Tuning a nanobody against CutA

The target is the bacterial divalent-cation tolerance protein CutA: MAKKITIDTKTKYQLVLCTCPDEEIAINIAENIVAQRVAACVNVLPSVYSIYHWQDNVESAKETMILIKTTQEKYSALEKVISSLHPYEVPEVIALNIDNGLPEYLKWIGNSIN

The starting design is a nanobody (VHH): DVQLQASGGGSVQAGGSLRLSCVASQNVSSLFSVGWYRQVPGSQRERVALIFDGKLQYAGSVEGRFTISRDNAKNSIYLQMNNLKPEDSAVYYCRAIDDDIYWGQGTQVTVSS

Computed backbone of the complex, before any changes:
């Protein structure tokens, strides 16, 4: 009996949101995760305001957000790079599944992180 | 699991030096990243120094005064702290990342004027 293992798995693409205290940190993280092939592309949004409760007060901070295109398979490695480089002890890192997208673009995401 | 044992804290006058050590239970060359954090009462831990991808990073407040290093033969991570200031007084923690995030026990640094 010939052993042929063909796994036909559907790639799960993800958009990962990460908030950084400033652009310098955001760009450093973005460059590292692309260089290590744990992300295909990163968009840097240079001005966001984070509004949250702190000690019973509503507070705000100006931050930088990065939008990371990757796959579910790469998420753990991606998170590890972010956790290493991010100055916060508990950084905002949230993954969203990409339900739909231009097929050639999604394929490009997968190919870029091989 | 990675176990980290930090030591080398103490009291010193401003302008003085201290060297913190952190011994890891695994080969330090196999850790994804290693670093030092510090905490004053009532605040969260802040990053002081990091080794990641062969590069060294420092908080702006300590750059030029502190040096992080790694000794693979001794499974140790060091923080050389020179030109210490009273605002450097804190509990210092080493951190390693491998499969998870691991913290050492704190070591107190007190800098008097």
């Amino acid at each position: 009996m010939a052993k042929k293992i063909t796994i036909d798995t559907k790639t799960k693409y993800q958009l990962v949101l990460c908030t950084c205290p400033d652009e310098e940190i955001a760009i450093n993280i973005a460059e590292n995760i692309v260089a290590q092939r744990v992300a295909a592309c990163v968009n840097v949004l240079p001005s966001v305001y984070s509004i949250y409760h702190w000690q019973d007060n509503v507070e705000s901070a100006k931050e930088t957000m990065i939008l990371i295109k990757t796959t579910q398979e790469k998420y753990s490695a991606l998170e590890k790079v972010i956790s290493s480089l991010h100055p916060y002890e508990v950084p905002e890192v949230i993954a969203l599944n990409i339900d739909n997208g231009l097929p050639e673009y999604l394929k490009w995401i997968g190919n870029s992180i091989n | 699991d990675v176990q980290l044992q930090a030591s080398g804290g103490g009291s010193v006058q401003a302008g003085g030096s201290l060297r913190l050590s952190c011994v890891a239970s695994q080969n330090v060359s196999s850790l994804f990243s290693v670093g030092w954090y510090r905490q004053v009462p009532g605040s969260q831990r802040e990053r002081v120094a990091l080794i990641f991808d062969g590069k060294l990073q420092y908080a702006g407040s300590v750059e030029g005064r502190f040096t992080i290093s790694r000794d693979n033969a001794k499974n140790s991570i060091y923080l050389q702290m020179n030109n210490l200031k009273p605002e450097d007084s804190a509990v210092y923690y080493c951190r390693a990342i491998d499969d998870d995030i691991y913290w050492g026990q704190g070591t107190q640094v007190t800098v008097s004027s």

Every structure and outcome here is a computational prediction, and none comes from an assay. Residues are numbered sequentially along each chain, not by an antibody scheme.

The binder sits against a target helix and the loop that follows it. On the helix, binder F32 (CDR1) packs on K80 and V81, and S33 hydrogen-bonds to S84. From CDR2, L50 leans on target L85, and F52 covers V81, S84 and L85. From CDR3, I97 rests on target S83 and S84, R95 hydrogen-bonds to the S83 backbone, and the D98 backbone bonds to K80. In the framework, R47 bonds to the target backbone at S84 and L85 and lies against P87, while R45 and W103 pack on target E89, with R45 adding a salt bridge.

Replacements are always in the binder, and the parent is the best design so far.

1. Problem: Is predicted binding tighter or looser after F32W+R95G+I97P+I101T? Solution: Looser, and the variant has no reliable placement. Glycine cannot make R95's side-chain bond to the target S83 backbone, proline constrains CDR3, and tryptophan needs more room than F32 beside target K80 and V81. Any of these could contribute, as could I101T at the edge.

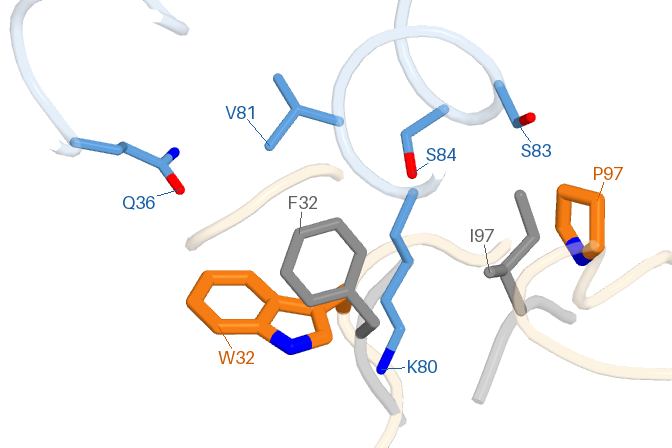
I97P and F32W laid onto the parent's pose near target K80, V81, S83 and S84, with old side chains gray, new ones orange and target residues blue. Dashes in these pictures mark polar contacts in a single prediction; some don't hold up in repeat predictions, and the text doesn't count them.

2. Problem: Identify the impact of D99N+I101L on predicted binding strength. Solution: It decreases. In CDR3, D99 only grazes target K80 and I101 only grazes S83, yet the variant's pose becomes uncertain. Such faint contacts do little to explain the loss.

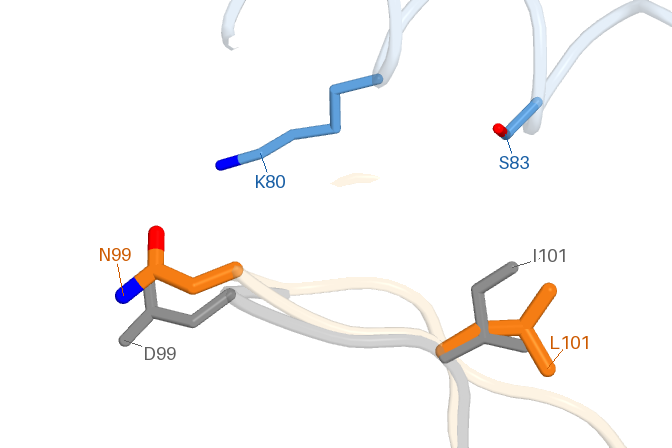
I101L and D99N overlaid on the parent's pose beside target K80 and S83.

3. Problem: Would swapping the parent for the D99N variant improve our hit? Solution: No, it is a predicted setback. Asparagine keeps the shape of aspartate but drops its charge, and no dependable pose emerges. Attraction to target K80 may help this parent, though the two hardly meet.

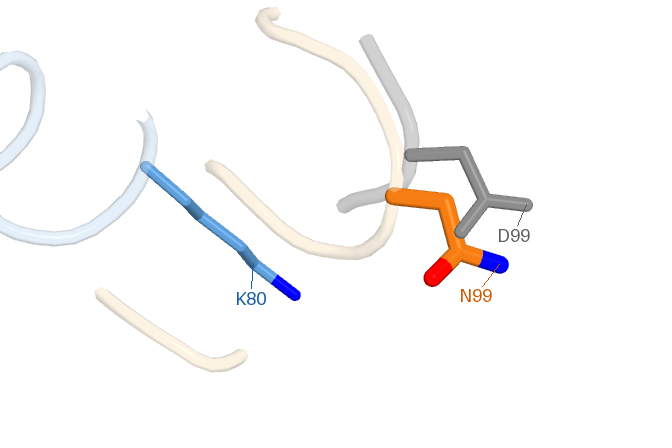
D99N beside target K80.

4. Problem: Say whether S33N+L50S raises predicted binding. Solution: It doesn't; it lowers it, leaving the placement unresolved. Asparagine may crowd the spot where S33 bonds to target S84, and serine offers little nonpolar surface to target L85. Their effects cannot be separated.

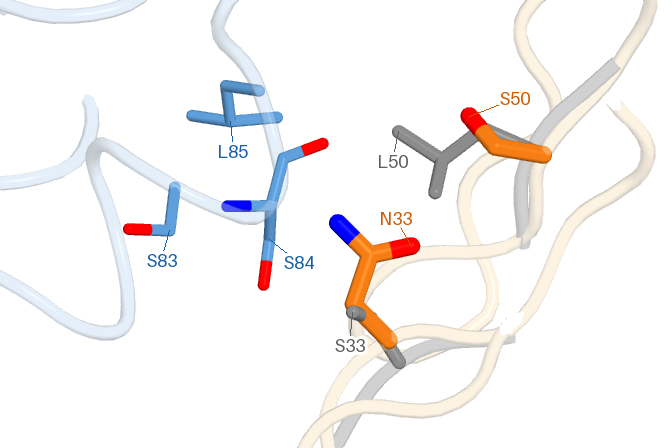
S33N and L50S on the parent's pose, with target S83, S84 and L85.

5. Problem: True or false: compared with the parent, F52L+R95L changes predicted binding very little. Solution: False; it deteriorates, and the pose is in doubt. The ring spanning target V81, S84 and L85 goes, together with the arginine that bonds to the S83 backbone. Leucine offers neither a flat face nor a side-chain hydrogen-bond donor.

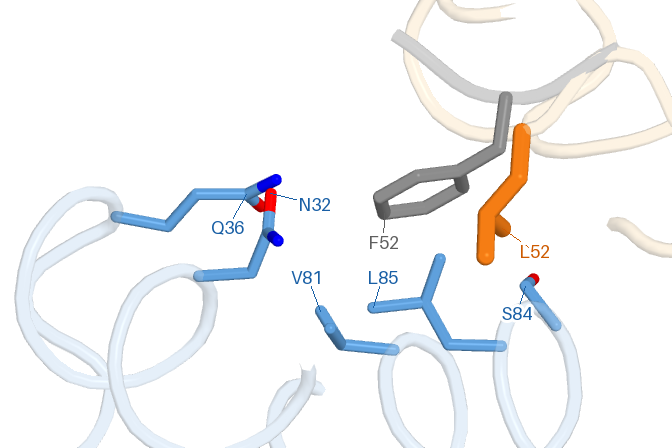
F52L on the parent's pose, near target V81, S84 and L85.

6. Problem: Tighter or looser after Q57N? Solution: Looser, by prediction. Q57 in CDR2 merely brushes target N28 and L85, and with the shorter amide no trustworthy pose is found. The contacts give no clear reason.

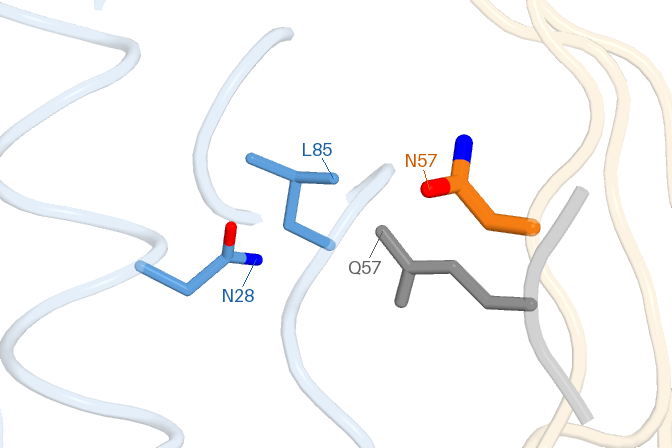
Q57N near target N28 and L85.

7. Problem: What does I101Y do to predicted binding strength? Solution: It increases it. Where isoleucine only skims target S83, tyrosine packs on it and hydrogen-bonds to both S83 and E79. A ring tipped with a hydroxyl plausibly suits this polar face of the helix. Binder R45 also gains a backbone-to-backbone bond with target E89. This variant becomes the parent.

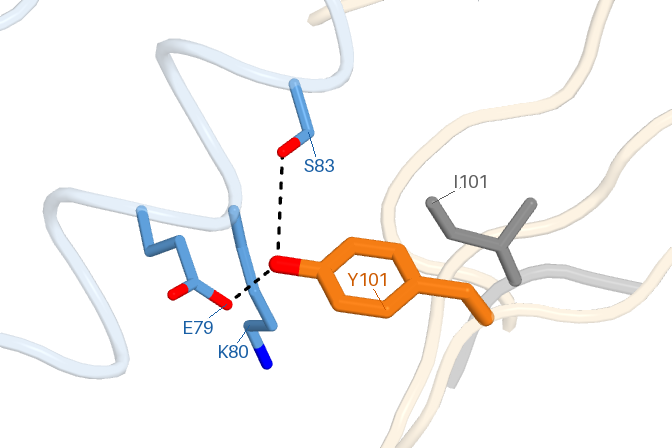
I101Y with target E79, K80 and S83.

8. Problem: Would F32L+Q57E+D98L+Y101I improve on the parent? Solution: No, it is a large predicted setback, with no convincing pose. Restoring isoleucine removes the hydroxyl that bonds to target E79 and S83, which probably explains part of it. The variant also gives up the F32 ring on target K80 and V81, and changes the charge at binder positions 57 and 98.

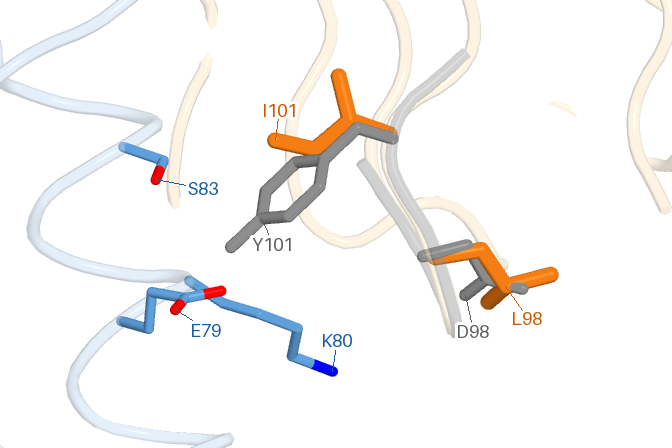
Y101I and D98L overlaid on the parent's pose, with target E79, K80 and S83.

9. Problem: Say whether S33L+Y101V raises predicted binding. Solution: It doesn't; it lowers it sharply, and the binder cannot be placed with assurance. Both replacements exchange a hydroxyl for hydrocarbon, so neither side chain can keep its hydrogen bonding: S33 to target S84, or Y101 to target E79 and S83.

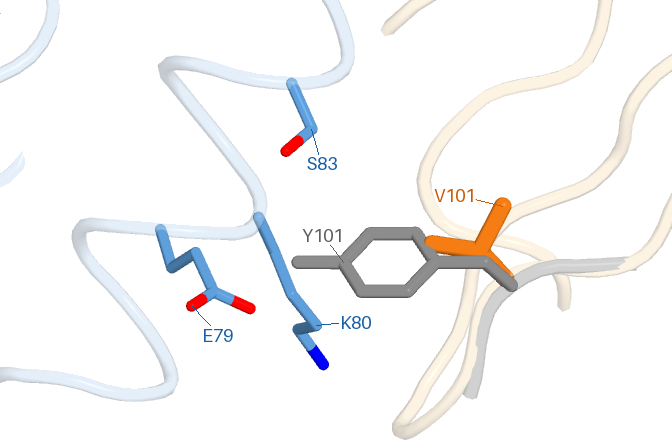
Y101V on the parent's pose, facing target E79, K80 and S83.

10. Problem: True or false: F32L+L56I+Q57M+Y101I changes predicted binding very little. Solution: False; it deteriorates greatly, and the pose is unsettled. Binder L56 has no lasting target contact and Q57 is peripheral, so suspicion falls on the loss of the F32 and Y101 rings from the helix, as in variant 8.

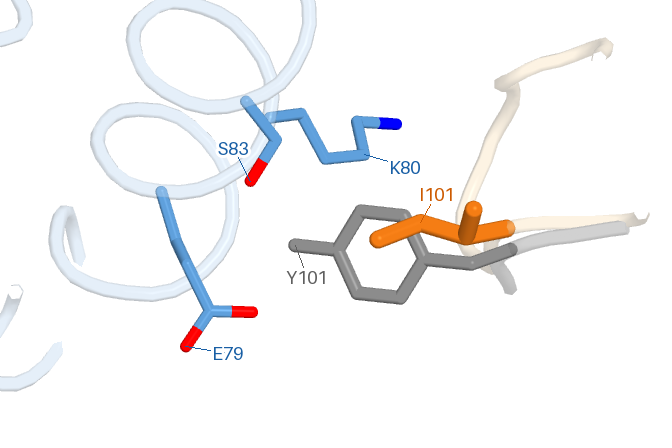
Y101I on the parent's pose, next to target E79, K80 and S83.

11. Problem: Tighter or looser after F52Y+I97L? Solution: Much looser in the prediction, with no firm placement. Tyrosine adds a hydroxyl to the ring lying on target V81, S84 and L85, while leucine moves the branch point of the side chain resting on K80, S83 and S84. Both changes are modest, which suggests that at least one site fits snugly.

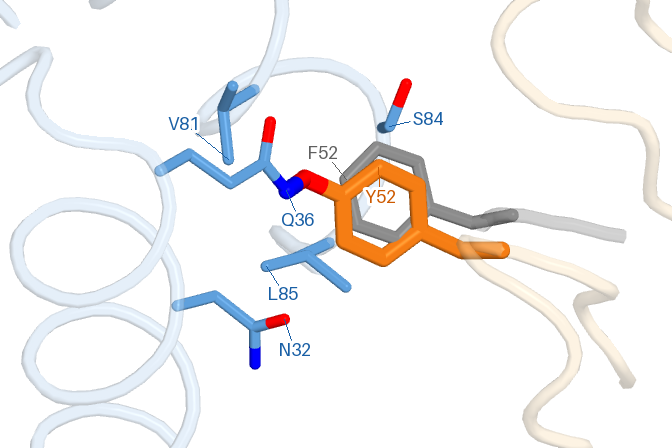
F52Y near target V81, S84 and L85.

12. Problem: Identify the impact of Q57M on predicted binding strength. Solution: It is essentially unaffected. Methionine packs on target L85, where glutamine only brushes L85 and N28. The nonpolar pairing is reasonable but brings no clear gain, so the parent stays.

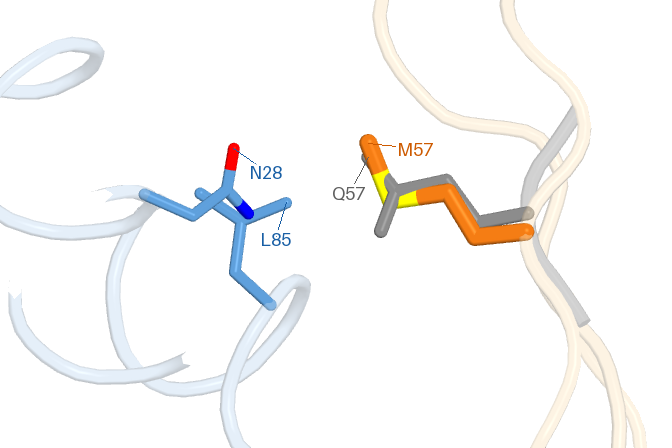
Q57M near target N28 and L85.

13. Problem: Would swapping the parent for S33N+L50E+F52L+D98H improve our hit? Solution: No, predicted binding falls a long way, and the pose is unreliable. Glutamate brings a charge to where L50 packs on target S84 and L85, and the neighbouring F52 ring disappears. The residues bonding to target S84 and K80 change as well, so no single cause stands out.

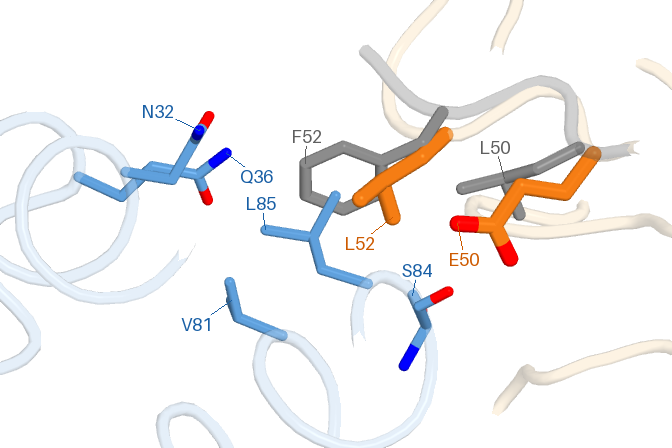
F52L and L50E laid onto the parent's pose, near target V81, S84 and L85.

14. Problem: Say whether S29D+L50V+D53E+D99N raises predicted binding. Solution: It does. In CDR2, the longer E53 packs on target Q36, which D53 scarcely reaches. V50 only skims target S84, giving up leucine's packing on S84 and L85, and binder R47 stops packing on L85. N99 grazes target K80, while position 29 in CDR1 stays off the interface. The reach to Q36 may help, but no variant isolates it. D99N, unfavorable alone in variant 3, is accommodated here. All four replacements pass into the new parent.

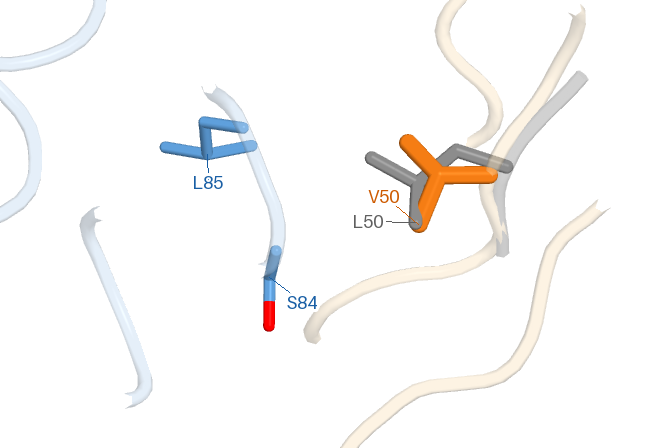
L50V beside target S84 and L85.

15. Problem: True or false: S33D changes predicted binding very little. Solution: False; it deteriorates severely. Aspartate keeps the hydrogen bond to target S84 and adds packing there, and binder Q57 now packs on target L85, but binder E53 loses Q36. The contacts alone hardly explain so large a drop. Position 33 may have little tolerance for extra bulk, and a partly buried charge could add to the cost.

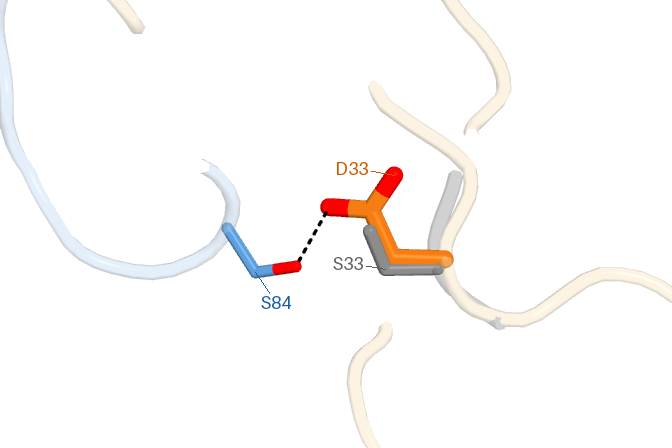
S33D against target S84.

16. Problem: Tighter or looser after V28I+Q57N? Solution: Predicted to be tighter. Binder position 28 in CDR1 makes no steady contact before or after, and N57 trades glutamine's hydrogen bond to target N28 for a faint touch on L85. These contacts do not account for the gain. Q57N alone does worse in variant 6, so either V28I or the changed background may matter. Both replacements are carried forward.

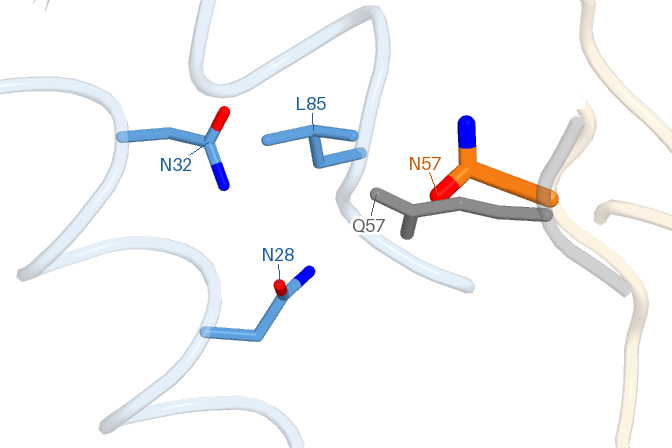
Q57N with target N28, N32 and L85.

17. Problem: How does F32W+V50Q+I97Y+N99Q affect predicted binding strength? Solution: It decreases steeply, and no credible pose remains. F32 and I97 both pack on target K80, so enlarging them together may overcrowd the helix surface. The two glutamines also lengthen side chains that only skim target S84 and K80, and may share the blame.

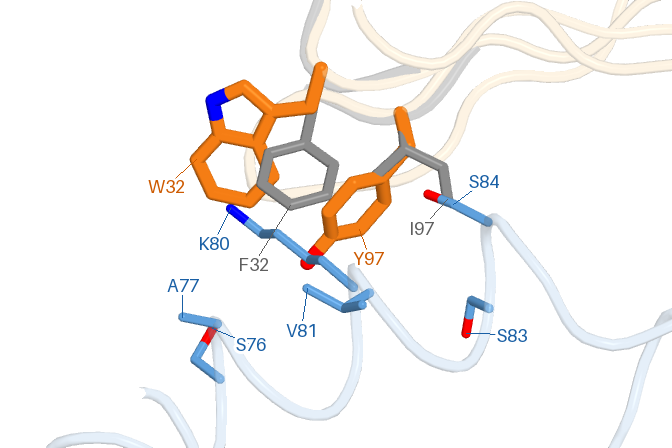
F32W and I97Y overlaid on the parent's pose, near target K80, V81, S83 and S84.

18. Problem: Would the I97T variant improve our hit? Solution: No, it is a major predicted setback, and the placement becomes doubtful. Threonine keeps isoleucine's branching but is shorter and polar, so it probably cannot reproduce the packing on target K80 and S83. With proline, leucine and tyrosine also appearing only in losing variants, both shape and nonpolar character may count here.

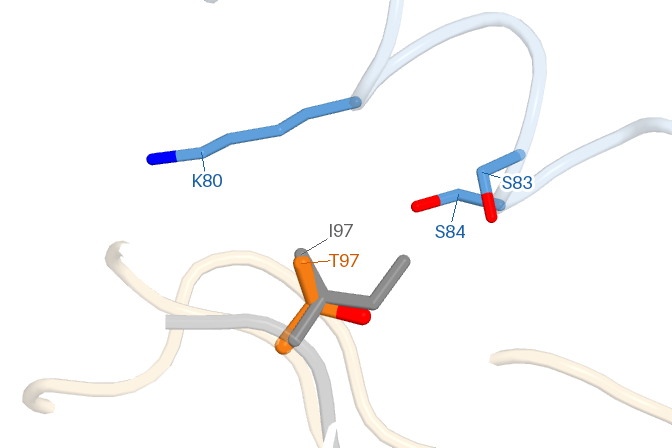
I97T beside target K80, S83 and S84.

The best design overall is variant 16, carrying V28I+S29D+L50V+D53E+Q57N+D99N+I101Y: DVQLQASGGGSVQAGGSLRLSCVASQNIDSLFSVGWYRQVPGSQRERVAVIFEGKLNYAGSVEGRFTISRDNAKNSIYLQMNNLKPEDSAVYYCRAIDNDYYWGQGTQVTVSS

It is predicted to bind far better than the start, with moderate confidence in the modelled interface. There, framework Y37 also hydrogen-bonds to the target S83 backbone, and Q44 packs on target Y88 and bonds to the backbone of E89 and V90.

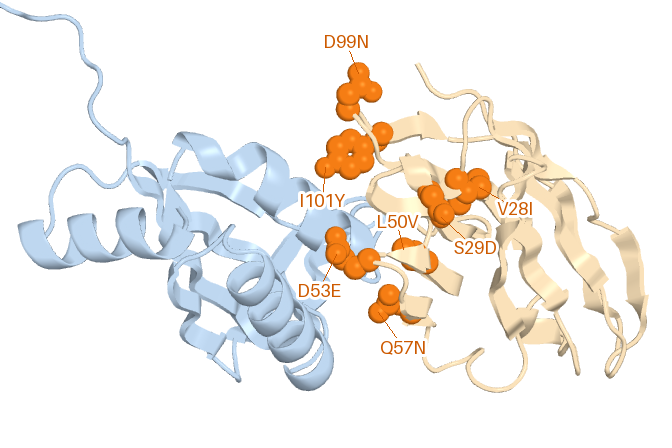
The final complex, with the target pale blue, the binder pale orange and side chains that differ from the start as orange spheres.

The predictions favor a binder that covers the target helix from E79 to L85 while its framework, notably Q44, R45, R47 and W103, holds the following loop around P87 and E89. The best-supported choices, each tested by a lone replacement, are tyrosine at binder 101 to bond with target E79 and S83, isoleucine at 97 to pack on K80 and S83, and a small, neutral serine at 33 to bond with S84. The predictions also favor keeping F32 and F52 on the nonpolar surface around target V81, and R95 and D98 for their hydrogen bonds, though these change only in combinations. Glutamate at 53 reaches target Q36, with unproven benefit, and positions 57 and 99 appear to depend on context. They disfavor bulk or charge at 33, a smaller polar residue at 97, loss of the tyrosine at 101, and combinations that resize the side chains packed most closely on the helix.